# Minibinder design review: Mu-like prophage protein gp16

Target, gp16 from Gammaproteobacteria (possibly one domain of it): MTATNPNPRRSLITKIHIARTQLGMDDESYRANLAHYGNGKTSSTDMTIPELETVLEAFKKLGFKPVKKPGKGRLSPSSKQGPQDERSAIRAIWIFMHRAGFINDGSETALNSWVQRMTAQQNGGAGINEVQWLRGEDAAKTLNSLKRWARRCLFEDLKKRGYEPHPQDSYAYLLKRWERINGAML

Starting minibinder: QLSEEERERLFKKYKNLKKDAEEIQEILEDMLQNRDDDDYDDDQDFQELIEIMMQLQKEIELIEELFEQ

Co-folded model of the target and the binder:
Amino acid sequence: MTATNPNPRRSLITKIHIARTQLGMDDESYRANLAHYGNGKTSSTDMTIPELETVLEAFKKLGFKPVKKPGKGRLSPSSKQGPQDERSAIRAIWIFMHRAGFINDGSETALNSWVQRMTAQQNGGAGINEVQWLRGEDAAKTLNSLKRWARRCLFEDLKKRGYEPHPQDSYAYLLKRWERINGAML
Amino acid sequence: QLSEEERERLFKKYKNLKKDAEEIQEILEDMLQNRDDDDYDDDQDFQELIEIMMQLQKEIELIEELFEQ
């Protein structure tokens, strides 16, 4: 019975955002429902866990049906490549992900925060505070982590659009397909 | 050419959308950090959250363009 959901708050928030989409709520209706069930709060960010539970139950009564999928497969690792500078590649991918709509904030400040968290988790310490200070294996690991994230986003978007990407397709191949379809130059 | 009332309404919507986007990004980052490669696949929630994020960014961009008129 222990720790069946180590982050119940994020699980609730995730379902609420998905439920809004499945129920077809426009922004005004969504904010009105949040305020009604969440003690006047118009953002799930500001809610307590009991408030989030109340909102989700209300959305279930409106017809939201949570869907569970079993896990399978895995991402292919990106092939090693001799880029000119891992830090420059990290910045370019970060900017691309923001322009593509995969992440909220494309700024250097946001990138540095992510780098610090990623390297802290990988190394069990304080982390590296800025992308410009990445060296050696830390730079390579960080670049690979970002490529994996970007690859997953590209894969899921292509899949959603019906293009049936292969689970073993590389980041570079998926990016090329994605750009051709979207006509975007990043 | 937005009226003052319309501009204030859109700015409130913009702030709410930015809050939602920031929250969803934190969830996406956590989903990626807390998965090993073998547990990676087929998280329907990840797929749906990415779609939601892309829609949010399109709405945010549209509002930003309207403010420039």

The binder's two helices begin against the target's N-terminal region, including Arg10, His17, Ile18 and Arg31, and also reach target Phe102, Trp149 and their neighbors. All structures and binding effects here are computed, and none is measured. Each candidate makes changes to the parent, the best binder so far.

## The first helix and its neighbors

Taken as a pair, glutamate 23 to lysine and glutamate 26 to tyrosine are predicted to disfavor binding strongly. Binder Glu23 hydrogen-bonds to target His17, Ser44 and Thr45, including the Thr45 backbone. Lysine cannot accept those bonds and, in a different pose, meets the backbone of target Gly101. Binder Tyr26 finds no lasting partner.

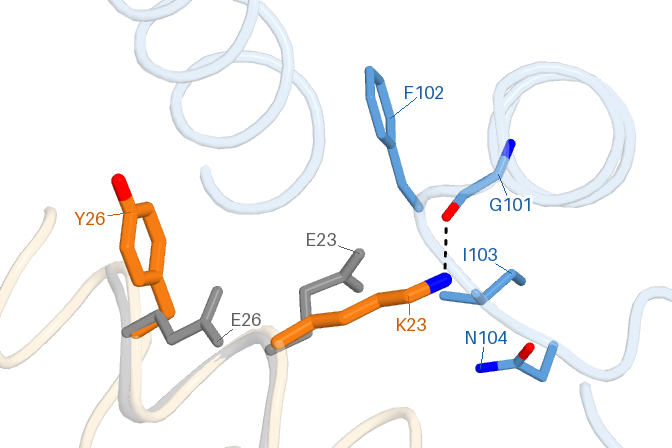
Glutamate 23 to lysine and glutamate 26 to tyrosine near target Gly101 to Asn104, with the old binder laid onto the new pose (old side chains gray, new orange, target residues blue). Each close-up shows one of several predicted models, with close polar atoms joined by dashes; a bond that most other predictions lack is treated as absent in the text.

What lysine 19 to tyrosine and glutamine 25 to isoleucine do to predicted binding is reduce it sharply. No reliable pose emerges. The new side chains can reproduce neither the salt bridge from binder Lys19 to target Asp46 nor the hydrogen bond from binder Gln25 to the backbone of target Asn104.

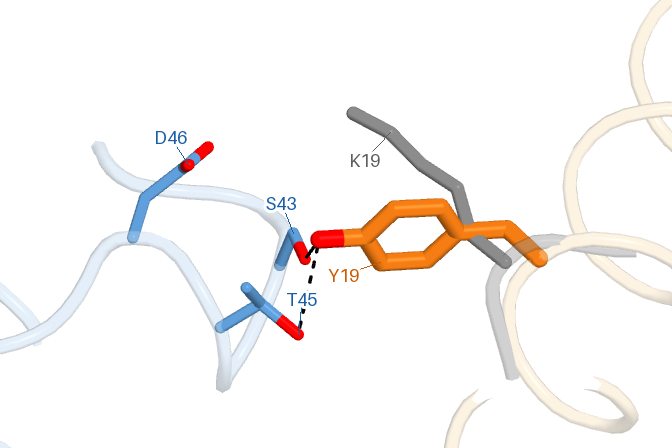
Lysine 19 to tyrosine, with target Ser43, Thr45 and Asp46.

Combining aspartate 20 to arginine, leucine 32 to tyrosine, aspartate 42 to serine and phenylalanine 46 to methionine is likely a major setback. The binder's placement becomes uncertain. Charge reversal is a plausible cause, since binder Asp20 pairs with target Arg31, which would repel an arginine.

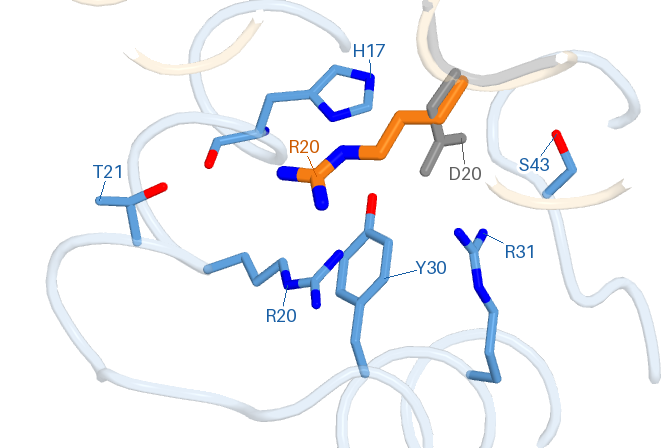
Aspartate 20 to arginine, laid onto the parent's pose, with target His17, Arg20 and Arg31.

Glutamate 26 to tryptophan, leucine 32 to phenylalanine, aspartate 42 to glutamate and glutamate 51 to threonine appear to leave predicted binding about the same. Binder Trp26 and Glu42 engage target Arg10, and binder Phe32 extends its packing from target Trp149 to Met118, Ser145 and Arg148. The added contacts bring no net gain, so the parent stays.

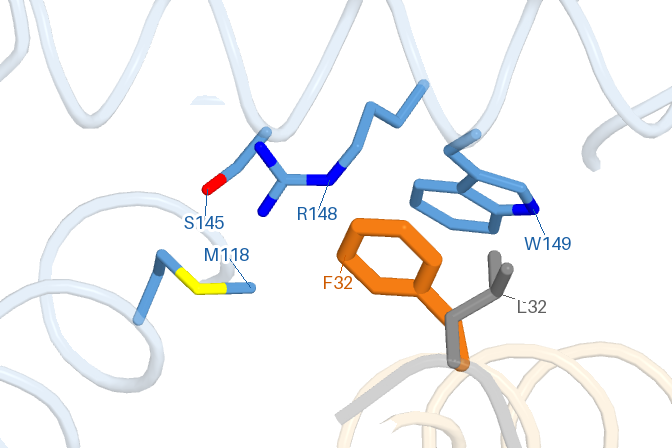
Leucine 32 to phenylalanine, with target Met118, Ser145, Arg148 and Trp149.

## Charged contacts along both helices

Taken together, aspartate 41 to glutamate and methionine 54 to arginine appear to favor binding in the model, and this candidate becomes the parent. The longer acid at binder position 41 reaches target Lys15 for a salt bridge. That may outweigh the apparent cost at binder position 54, which gives up packing on target Gly101, Phe102 and Asp157 and puts a positive charge near target Arg161.

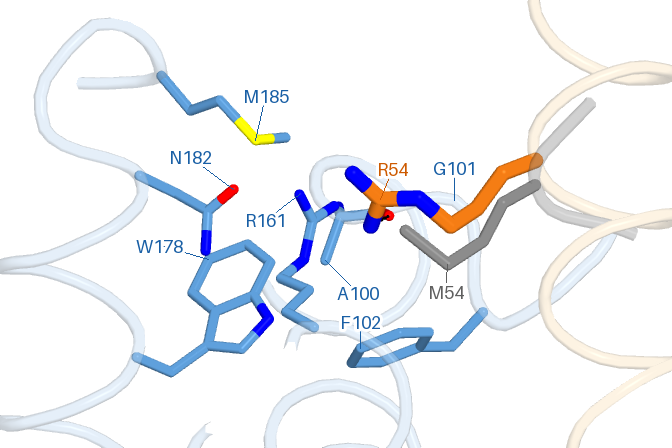
Methionine 54 to arginine, with target Gly101, Phe102 and Arg161.

The predicted effect of lysine 19 to histidine, glutamate 23 to histidine, aspartate 43 to glycine and isoleucine 52 to leucine is a steep drop in binding. The model settles on no dependable pose. Largely neutral histidines probably replace the charged binder residues facing target His17, Ser44, Thr45 and Asp46 poorly, and glycine may loosen the second helix.

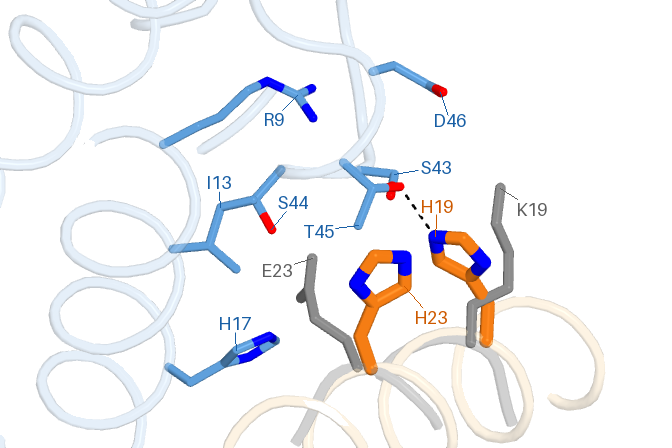
Glutamate 23 to histidine and lysine 19 to histidine, with target His17, Ser44, Thr45 and Asp46.

A candidate with glutamine 1 to methionine, asparagine 16 to histidine, aspartate 42 to glutamate and glutamate 48 to leucine is likely an improvement, and is carried forward. In a new pose, binder His16 still rests on target Arg31 and adds a hydrogen bond to target Thr42. Binder Glu42 pairs with target Arg10, and binder Leu48 gives target Ile18 a nonpolar partner. The Arg10 bridge also formed in an earlier, neutral candidate, so it does not guarantee a gain.

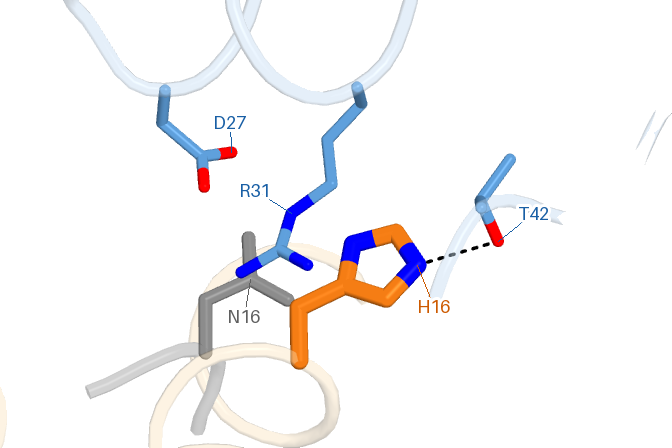
Asparagine 16 to histidine, with target Asp27, Arg31 and Thr42.

## The turn between the helices and the flanking contacts

Leucine 32 to isoleucine, aspartate 37 to glutamine, tyrosine 40 to glutamate and isoleucine 52 to threonine appear to have no net effect on modelled binding, and are not kept. The pose shifts, and binder position 40 trades target Gly73 and Leu75 for Pro70. Binder Thr52 loses packing on target Ile18 but hydrogen-bonds to target Thr21, perhaps an even exchange.

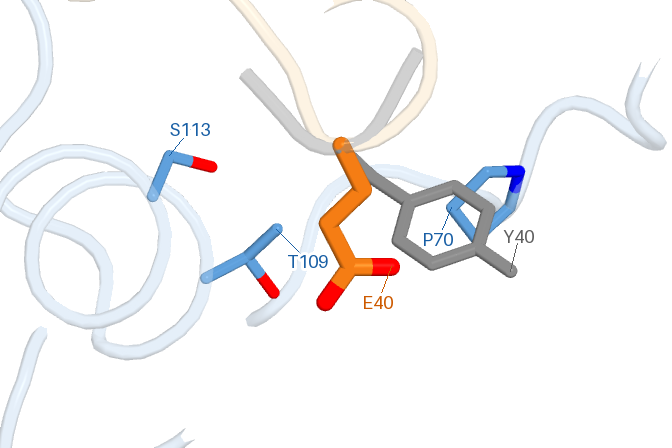
Tyrosine 40 to glutamate, with target Pro70, Thr109 and Ser113 and the old binder laid onto the new pose.

Taken as a pair, leucine 28 to histidine and arginine 35 to asparagine are predicted to disfavor binding. Neither binder position has a steady partner in the parent. The pose shifts and binder Asp43 gains a salt bridge to target Lys176, so the contacts do not explain the loss.

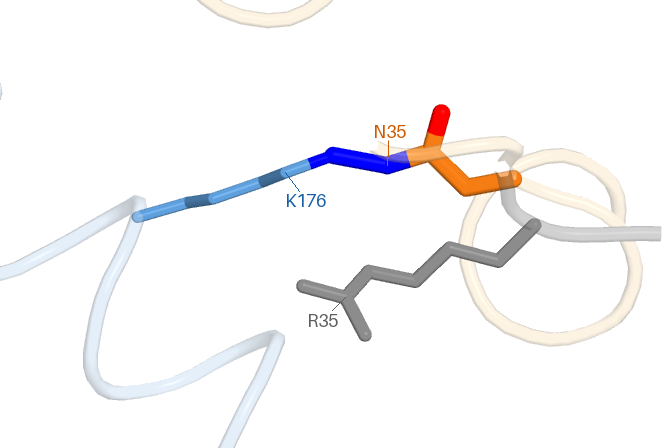
Arginine 35 to asparagine, with target Lys176 and the old binder laid onto the new pose.

What histidine 16 to tryptophan and glutamate 42 to tyrosine do to computed binding is reduce it. In a shifted pose, binder Trp16 keeps the contacts with target Arg31 and Thr42, while binder Tyr42 only grazes target Arg10. The lost salt bridge is the more evident cost, although tryptophan's bulk may contribute.

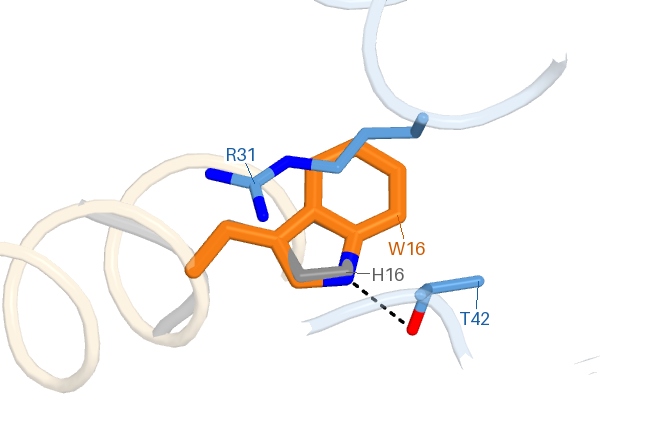
Histidine 16 to tryptophan, with target Arg31 and Thr42 and the old binder laid onto the new pose.

Combining lysine 19 to aspartate, aspartate 30 to glutamate, tyrosine 40 to asparagine and leucine 49 to alanine is likely a severe setback. No credible pose is found. Binder Asp19 would face the like charge of target Asp46, and the smaller side chains at binder positions 40 and 49 would offer less surface to target Leu75 and Thr14.

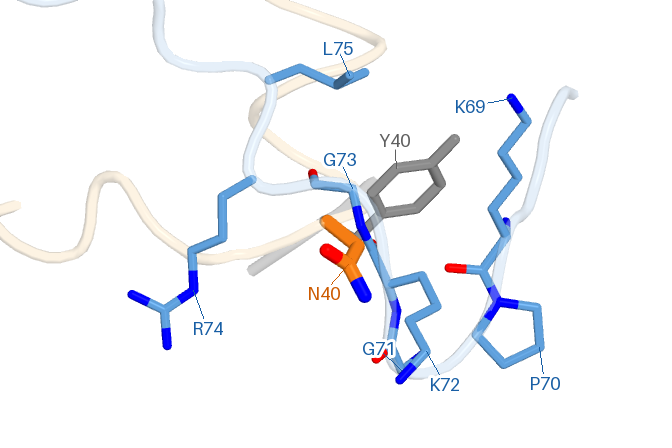
Tyrosine 40 to asparagine, laid onto the parent's pose, with target Lys69 to Leu75.

## The second helix against target Thr14, Ile18 and Val67

Leucine 32 to isoleucine, phenylalanine 46 to leucine, leucine 48 to tryptophan and leucine 49 to arginine appear to impair modelled binding greatly. The pose is unresolved. Binder positions 32 and 46 have no steady contacts in the parent, which points toward the leucines at 48 and 49. These sit on target Ile18 and Thr14, where a large ring or a positive charge may fit badly.

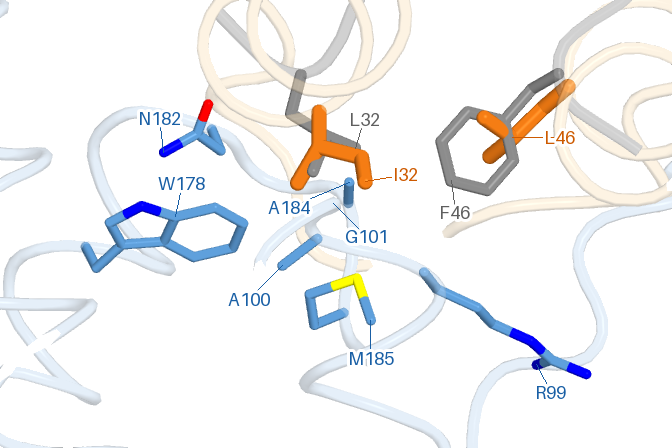
Leucine 32 to isoleucine and phenylalanine 46 to leucine, laid onto the parent's pose, with target Arg99 to Gly101, Trp178 and Met185.

Taken together, aspartate 38 to leucine and aspartate 45 to glutamate are predicted to favor binding, giving a new parent with a different pose. Binder Glu45 keeps the packing on target Thr14 and Ile18 and the salt bridge to Lys15, and also reaches target Val67. Its extra length may help, while binder position 38 loses its bridge to target Arg74 at no net cost to the pair.

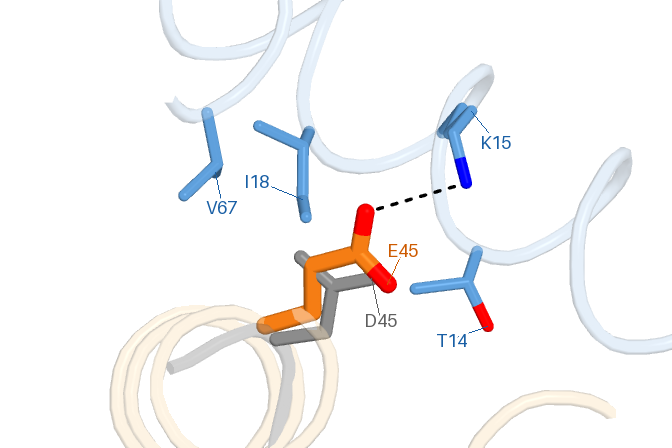
Aspartate 45 to glutamate, with target Thr14, Lys15, Ile18 and Val67 and the old binder laid onto the new pose.

The expected effect of leucine 32 to isoleucine, aspartate 39 to isoleucine, leucine 49 to asparagine and isoleucine 52 to leucine is much weaker binding. The binder sits differently, with its Leu52 trading target Thr21 for His17. Binder Asn49 adds a hydrogen bond to target Thr14, but this may be a poor substitute for leucine's nonpolar surface.

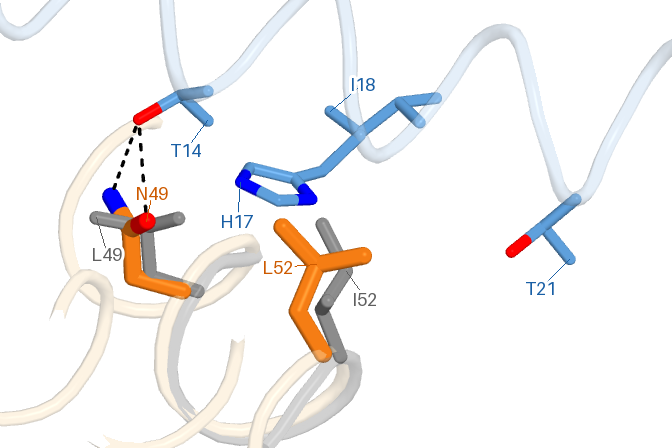
Isoleucine 52 to leucine and leucine 49 to asparagine, with target Thr14, His17, Ile18 and Thr21 and the old binder laid onto the new pose.

A candidate with glutamine 44 to valine, glutamine 47 to tyrosine, isoleucine 50 to valine and glutamine 55 to lysine is likely an improvement, and becomes the parent. Only binder position 44 makes steady contact, now offering target Val67 a nonpolar partner. The pose shifts and binder Tyr40 gains packing on target Lys68. Either could help, but no change is isolated.

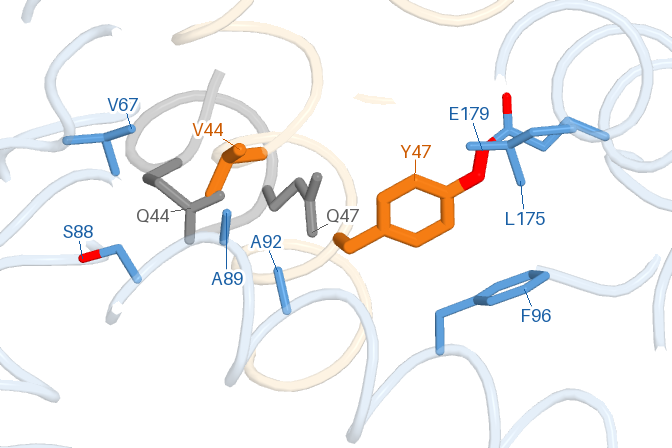
Glutamine 47 to tyrosine and glutamine 44 to valine, with target Val67, Ala92, Phe96 and Leu175.

Lysine 13 to isoleucine, lysine 19 to aspartate, tyrosine 40 to tryptophan and arginine 54 to alanine appear to impair predicted binding. Binder position 19 loses target Thr45 and Asp46, and binder Trp40 trades target Lys68 for Val67. As the pose shifts, binder His16 moves its hydrogen bond from target Thr42 to Asp27, and binder Asp20 gains a bridge to target Arg20. The gains apparently do not cover the losses.

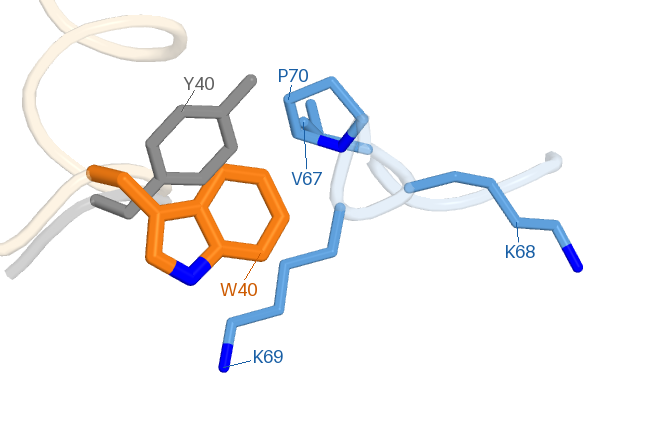
Tyrosine 40 to tryptophan, with target Val67 to Pro70 and the old binder laid onto the new pose.

## The interface as a whole

The best design is the parent that introduced binder Val44. It is predicted to bind far better than the start, with a confidently modelled interface.

Its sequence: MLSEEERERLFKKYKHLKKDAEEIQEILEDMLQNRDDLDYEEDVEFYLLVEIMRKLQKEIELIEELFEQ

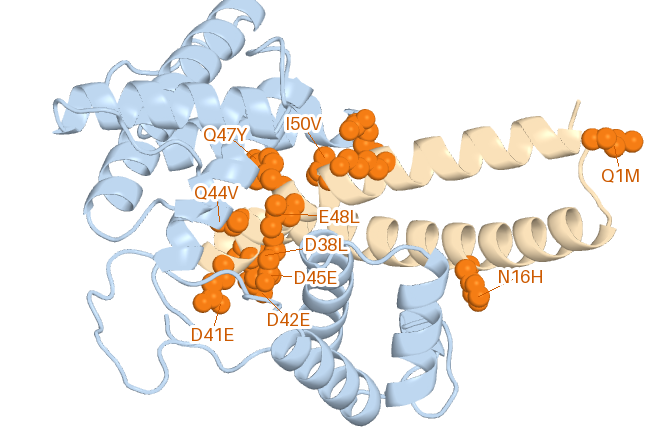
The final complex, with the target pale blue, the binder pale orange and side chains that differ from the start as orange spheres.

The predictions favor a binder centered on the target's N-terminal region and its Val67 to Pro70 loop; the starting contacts around target Phe102 and Trp149 are gone. On the first helix, they favor binder Lys19 opposite target Asp46, binder Asp20 opposite target Arg31, and binder Glu23 accepting hydrogen bonds from target His17, Ser44 and Thr45. Binder His16 bonds to target Thr42, and binder Ile27 and Asp30 meet target Arg10.

On the second helix, they favor glutamates at binder positions 42 and 45, paired with target Arg10 and Lys15. Aliphatic side chains at binder positions 44, 48, 49 and 52 cover target Val67, Ile18, Thr14 and Thr21, while binder Tyr40 and Glu41 lie against the loop.

The predictions argue against removing or reversing the charges at binder positions 19, 20 and 23, and against a small, polar or charged replacement for binder Leu49. Every candidate that does so fares worse, though always with other changes present, so these cautions remain inferences.